# Minibinder design against a RelE/ParE family toxin

The target was a type II toxin-antitoxin system RelE/ParE family toxin from Methylococcaceae.

Target sequence: MNWSVQIKEKAVKSLAKINRKDAETIWHFLENELPTMENPRQKGKALVVEFRGMWRYRIGDYRIICEIQDQKVTVMVIEVEHRSKVYKLH

Starting minibinder: MLSKKEKRKELKKDYKKAMKIAKELTKLAKKQKDEDAAADAKILYRIMKSALKEAKNNPKLDIDKGRKEVQKAIKQFKKERAKAKKKAAQ

Modelled complex:
């Protein structure tokens, strides 16, 4: 069973600004690894236990912030941010 | 017995409480120079702030579900705060 991985516009824009090598590593995870997981929660970490499906994966120094929508069998990628940039979010 | 209006007021209060604890977690993580913990705590704050904004602006919000979710988050954040304070005292 495959999960649909959808990516919000803000996350796509963030990926476009990341250096090529890191972006390729993150895209590989989003396109090949995440959709094929039987349980998308087998990796990463719940940001808040059972709060709106909010989940976080860590790929190198980047955080991939997601909402896992079990009823739609979908992982919605909300944001991709470098670890240090999270300190200065507006 | 609480009215819908009073339940919504309590929900907003709970989100503000969760935000305060997440801010404390950020300060504790920074004092310990734990960049990963600080980044995660700032994400927790942002999630609760976004949830507070929805509670203010979305008349169709499921208030009862929201209250259950935020109470679990507060309990989790308090446990994390207690652990961080205990480690700092050693």
């Amino acid at each position: 069973m495959n999960w649909s991985v959808q990516i919000k516009e803000k996350a796509v824009k963030s990926l476009a600004k990341i250096n090529r090598k890191d972006a390729e590593t993150i895209w590989h995870f989003l396109e090949n690894e995440l959709p094929t997981m039987e349980n998308p929660r087998q990796k990463g970490k719940a940001l808040v236990v059972e709060f709106r499906g909010m989940w976080r994966y860590r790929i190198g120094d980047y955080r991939i912030i997601c909402e896992i929508q079990d009823q739609k069998v979908t992982v919605m990628v909300i944001e991709v941010e470098h670890r240090s940039k999270v300190y200065k979010l507006h | 017995m609480l009215s819908k209006k009073e339940k919504r007021k309590e929900l907003k209060k709970d989100y503000k409480k969760a935000m305060k604890i997440a801010k404390e977690l950020t300060k504790l993580a920074k004092k310990q120079k734990d960049e990963d913990a600080a980044a995660d705590a700032k994400i927790l704050y942002r999630i609760m702030k976004s949830a507070l904004k929805e509670a203010k602006n979305n008349p169709k919000l499921d208030i009862d579900k929201g209250r259950k979710e935020v109470q679990k988050a507060i309990k989790q954040f308090k446990k994390e705060r207690a652990k961080a304070k205990k480690k700092a005292a050693q």

Every structure and binding outcome here was predicted by computation, and none was measured in an experiment.

## The target's arginine cluster and Val49

The first candidate carried D36E in the binder's helix 2, where Asp36 had formed salt bridges with target Arg58, Arg63 and Arg83. Predicted binding was improved, and this design became the reference. Glu36 paired with target Arg56 and Arg63 and hydrogen-bonded to Tyr87. The longer side chain kept the negative charge, and its extra reach probably suited this spread of arginines.

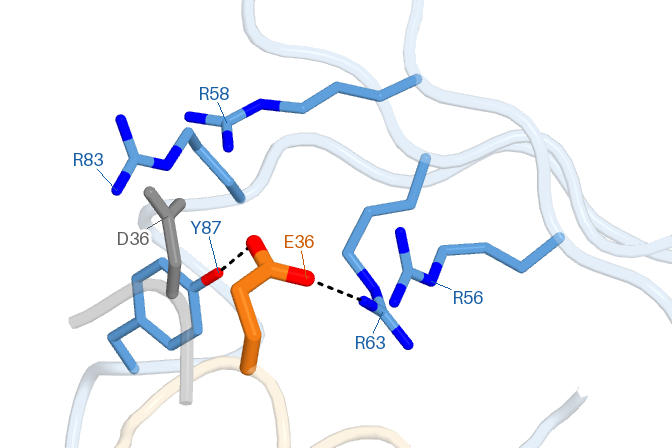
D36E with target Arg56, Arg58, Arg63, Arg83 and Tyr87, showing the old side chain in gray, the new one in orange and target residues in blue. The close-ups each come from a single predicted structure, whose polar contacts are dashed; the text goes by what most predictions agree on, which may be fewer bonds.

In binder helix 3, Q76A shortened a glutamine that lay against target Val49. Predicted binding was essentially unchanged, so the reference stayed. Alanine still reached Val49, suggesting that a small side chain was enough for this contact.

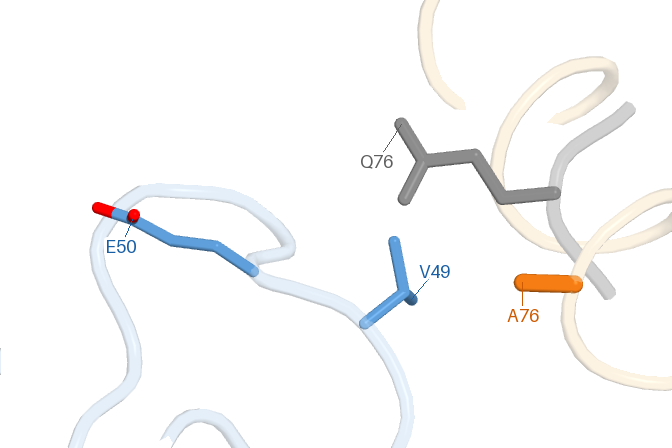
Q76A beside target Val49 and Glu50.

D40T replaced a helix 2 aspartate that rested on target Leu47 and formed salt bridges with Arg56 and Arg63. The candidate was expected to be a much weaker binder and was dropped. Its complex could not be modelled reliably, so its contacts were unknown. Threonine is polar but neutral, and the missing charge was a likely cause.

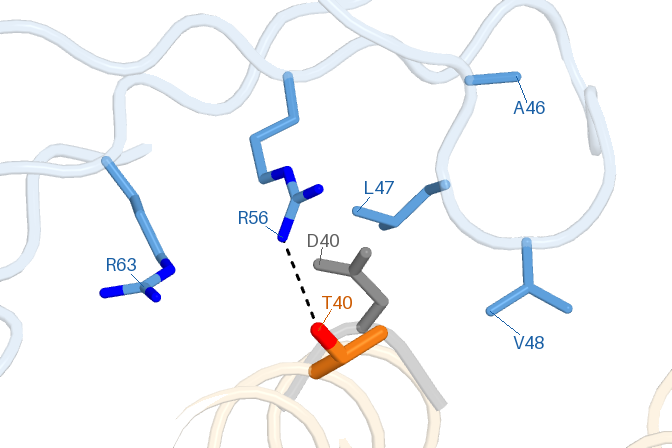
D40T among target Ala46, Leu47, Val48, Arg56 and Arg63.

Q76I put a branched, nonpolar residue in place of the binder glutamine next to target Val49. Predicted binding stayed about level, and Gln76 was retained. Isoleucine also touched Val49, but added hydrophobic bulk apparently offered no more than alanine had.

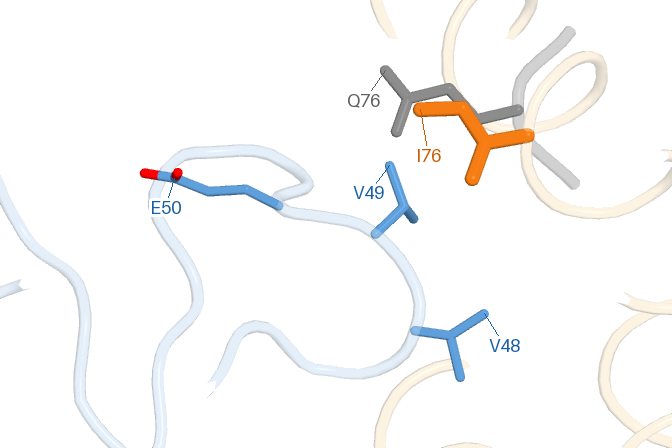
Q76I near target Val48, Val49 and Glu50.

## Around target Val48, Phe51 and Val86

L25D altered a helix 1 leucine that only grazed target Val48. The swap was predicted to diminish binding and was not kept. Asp25 had no lasting contact with the target, and binder Ala39 lost touch with target Val86. A charge in place of leucine may have unsettled the binder's own helix packing, since there was little direct contact to lose.

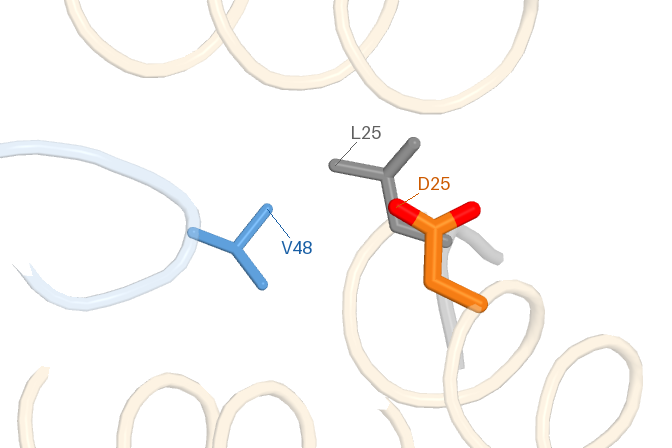
L25D and target Val48.

The next candidate, M48V, shortened the helix 2 methionine that leaned on target Phe51. There was no clear change in predicted binding, and the reference stood. The new valine still met the ring, and binder Leu44 gained contact with it too, perhaps making up for the shorter side chain.

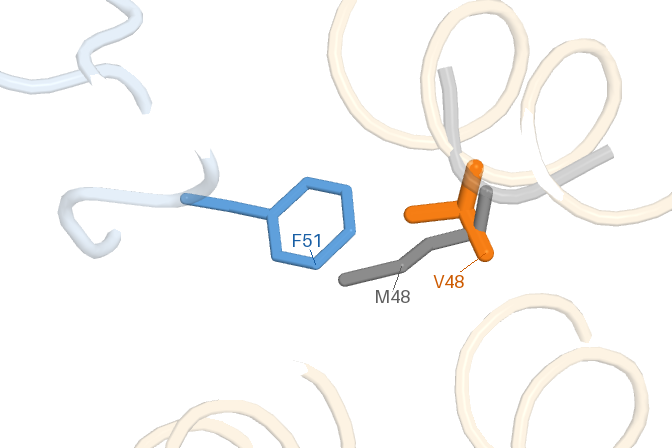
M48V against target Phe51.

A39N introduced an amide in helix 2, where the binder's alanine touched target Val86. Predicted binding was about the same, and the swap was left out. Asn39 kept that contact and hydrogen-bonded to the backbone of target Arg83, while binder Leu44 lost contact with target Leu47. The gain and the loss may have offset each other.

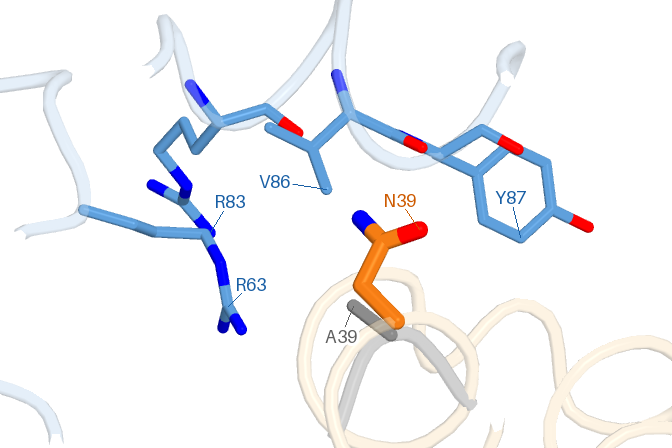
A39N with target Arg63, Arg83, Val86 and Tyr87.

E80D trimmed a helix 3 glutamate that lay along target Val48. This candidate was inferior by the score and was set aside. Asp80 no longer held a consistent contact, and binder Gln76 came away from target Val49. With the charge unchanged, the likely loss was glutamate's longer carbon stem, which can cover a nonpolar neighbor.

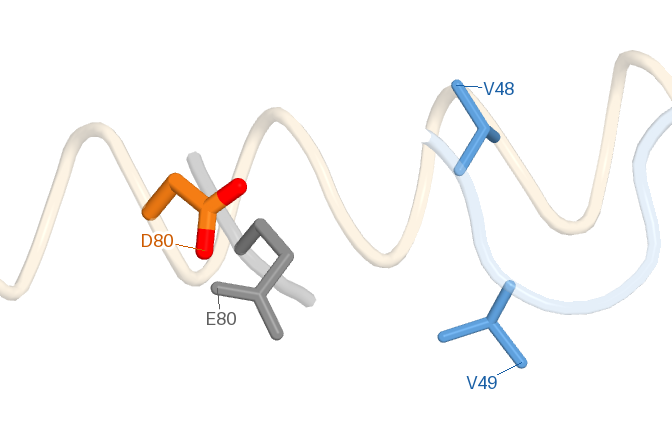
E80D next to target Val48 and Val49.

## The target's C-terminal tail and Phe51 loop

K42A removed a long, positive side chain from helix 2, where it had only brushed target Leu89. Predicted binding was stronger, and the design with D36E+K42A became the reference. Ala42 sat against target Tyr87, and Lys23 and Thr26 of binder helix 1 now met target Leu89. The small, helix-favoring alanine probably left room for the target's tail to settle against both helices.

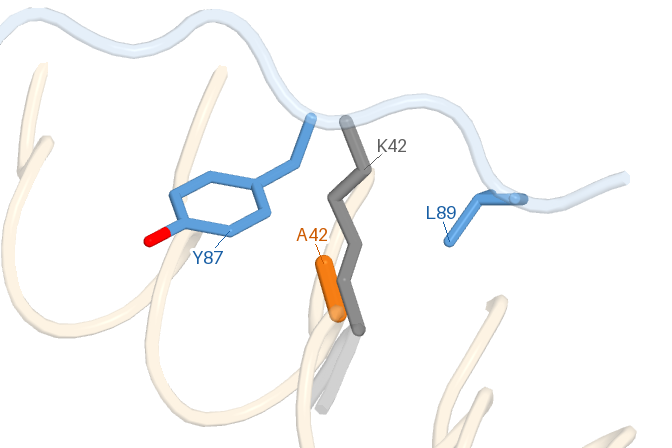
K42A with target Tyr87 and Leu89.

L44Y enlarged a helix 2 leucine nestled among target Leu47, Val48 and Phe51. The candidate was expected to be a weaker binder, so leucine stayed. Tyr44 hydrogen-bonded to the target backbone at Leu47, Val48 and Val49 and touched Leu47 and Val49, but neither it nor binder Tyr15 retained contact with target Phe51. The new hydrogen bonds apparently did not repay the disturbed nonpolar fit.

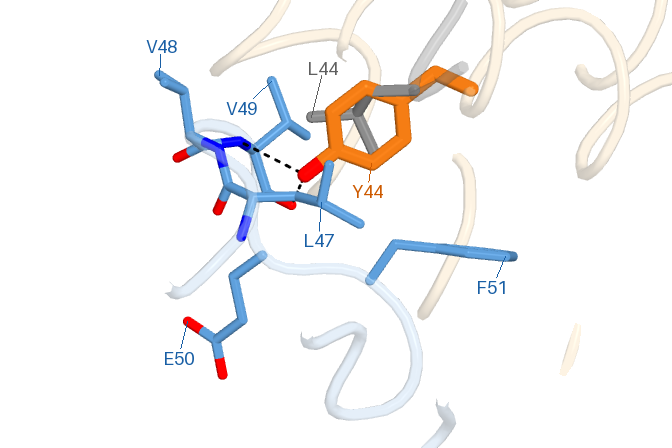
L44Y along target Leu47, Val48, Val49, Glu50 and Phe51.

In helix 1, Y15H replaced a tyrosine that rested against target Phe51 and hydrogen-bonded to Arg52. Predicted binding was reduced, and the swap was discarded. His15 made only a glancing contact with Phe51 and no bond to Arg52. Its smaller ring was probably too short to do either of tyrosine's jobs well.

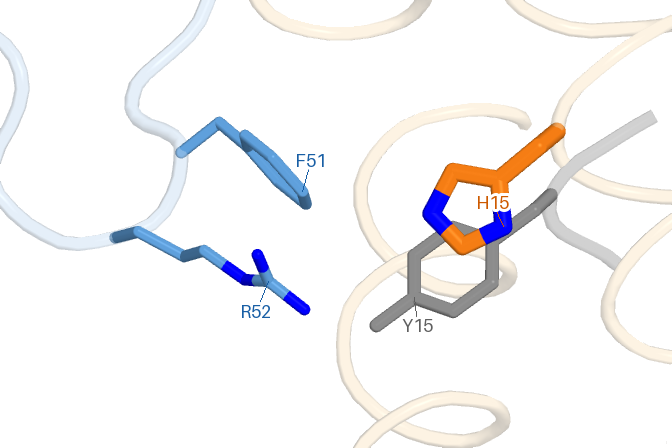
Y15H facing target Phe51 and Arg52.

## Target Arg56 and the stretch from Leu47 to Phe51

D40V placed a nonpolar side chain where binder Asp40 touched target Leu47 and, in this reference, paired with Arg56. Predicted binding was far weaker, and the reference was kept. As with threonine, no trustworthy model of the complex emerged. Valine could not pair with arginine, and its branching near the backbone may also have strained the helix.

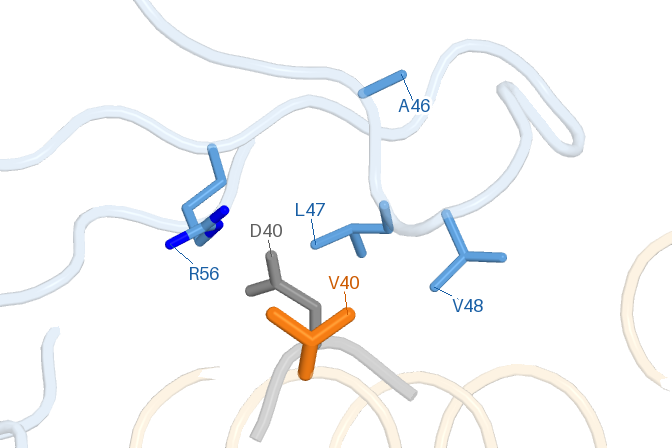
D40V among target Ala46, Leu47, Val48 and Arg56.

M48L exchanged the binder methionine on target Phe51 for leucine. The swap was predicted to boost binding and joined D36E+K42A in the reference. Leu48 touched the same ring and nothing changed elsewhere, so the contacts did not explain the gain. Leucine is less flexible than methionine and longer than valine, which may have given a better fit.

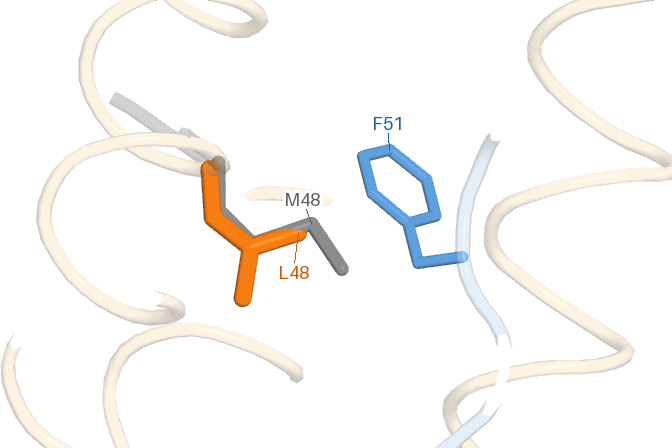
M48L against target Phe51.

With D40L, leucine took over from the binder aspartate that contacted target Leu47 and formed a salt bridge with Arg56. The candidate was far inferior by the score and was rejected. Leu40 lay against target Arg56 and Arg63 without balancing their charge, and helix 1 lost its contacts with target Leu89. Binder Glu36 picked up a salt bridge to Arg56, apparently an inadequate substitute. Since leucine suits helices, the result pointed to lost charge more than helix strain.

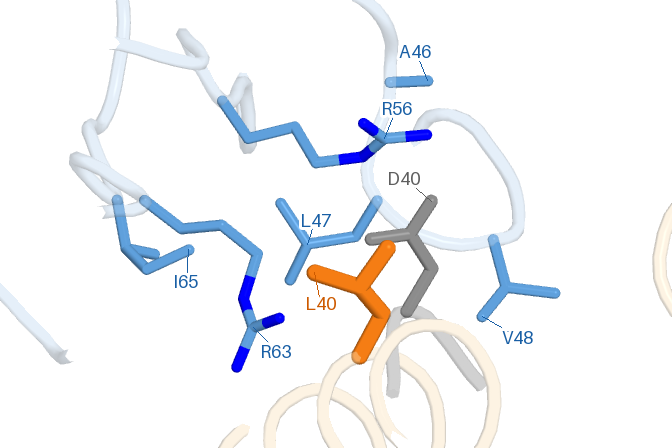
D40L with target Ala46, Leu47, Val48, Arg56, Arg63 and Ile65.

Q76E made an acid of binder Gln76, which in this reference touched target Val49 and hydrogen-bonded to the backbone of Glu50. Predicted binding was reduced, so glutamine remained. Glu76 kept the Val49 contact but lost the hydrogen bond. Alanine and isoleucine had been tolerated earlier without any such bond, so a negative charge close to target Glu50 was the likelier problem.

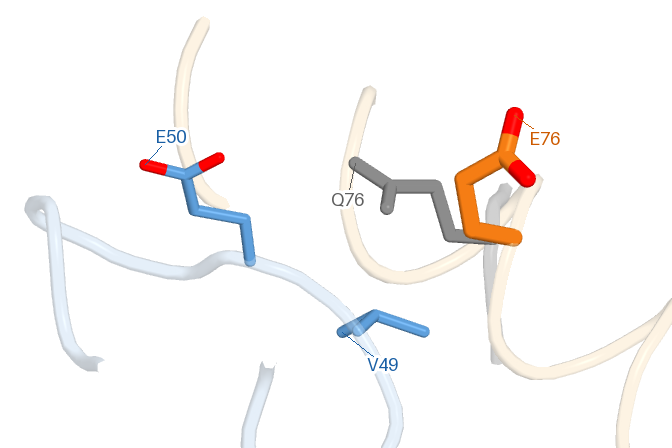
Q76E beside target Val49 and Glu50.

D40P put proline into helix 2 in place of the aspartate that met target Leu47 and paired with Arg56. It was predicted to diminish binding sharply and was not adopted. Pro40 touched target Leu47, Val48 and Arg56, and the salt bridge to Arg56 again passed to binder Glu36. Proline can distort a helix, but the feature shared by every replacement at this position was the loss of the carboxylate.

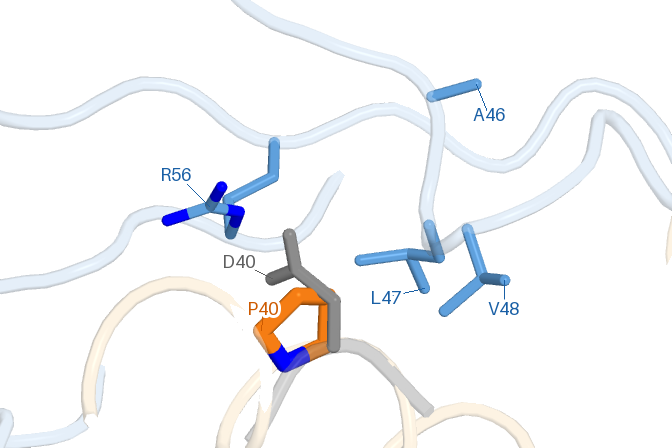
D40P among target Ala46, Leu47, Val48 and Arg56.

## The complete interface

The best design overall carried D36E+K42A+M48L. It was expected to be a much stronger binder than the starting design, and its interface was modelled with confidence.

Final sequence: MLSKKEKRKELKKDYKKAMKIAKELTKLAKKQKDEEAAADAAILYRILKSALKEAKNNPKLDIDKGRKEVQKAIKQFKKERAKAKKKAAQ

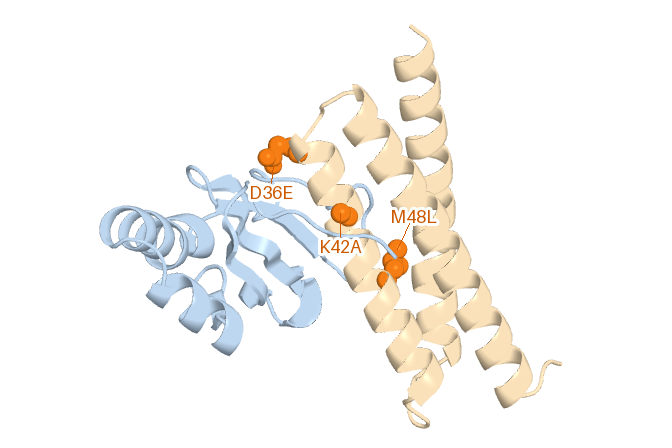
The whole final complex, with the target in pale blue, the binder in pale orange and the side chains that differ from the start as orange spheres.

## What the target wants from a binder

The predictions favored acidic side chains facing the target's arginines. Binder Asp40, paired with target Arg56, was the most sensitive position tested: threonine, valine, leucine and proline all greatly reduced predicted binding. At binder position 36, glutamate was preferred to aspartate, and in the final model it paired with target Arg58, Arg63 and Arg83.

Along the target loop from Leu47 to Phe51, the predictions favored well-fitted nonpolar contact. That meant leucine at binder positions 44 and 48, tyrosine at 15 to reach both target Phe51 and Arg52, and the length of glutamate at 80 to cover target Val48. Binder Ile43, Ile47 and Phe77 also lined this surface, and Glu54 and Glu69 paired with target Arg52, though none of these was varied. At the target's tail, alanine was favored over lysine at binder position 42, probably because it made room for target Tyr87 and Leu89.

Binder position 39 tolerated alanine or asparagine, and 76 tolerated glutamine, alanine or isoleucine. The predictions argued against removing the charge at 40, introducing an acid at 25 or 76, shortening the side chain at 15 or 80, and trading the nonpolar fit at 44 for extra hydrogen bonds.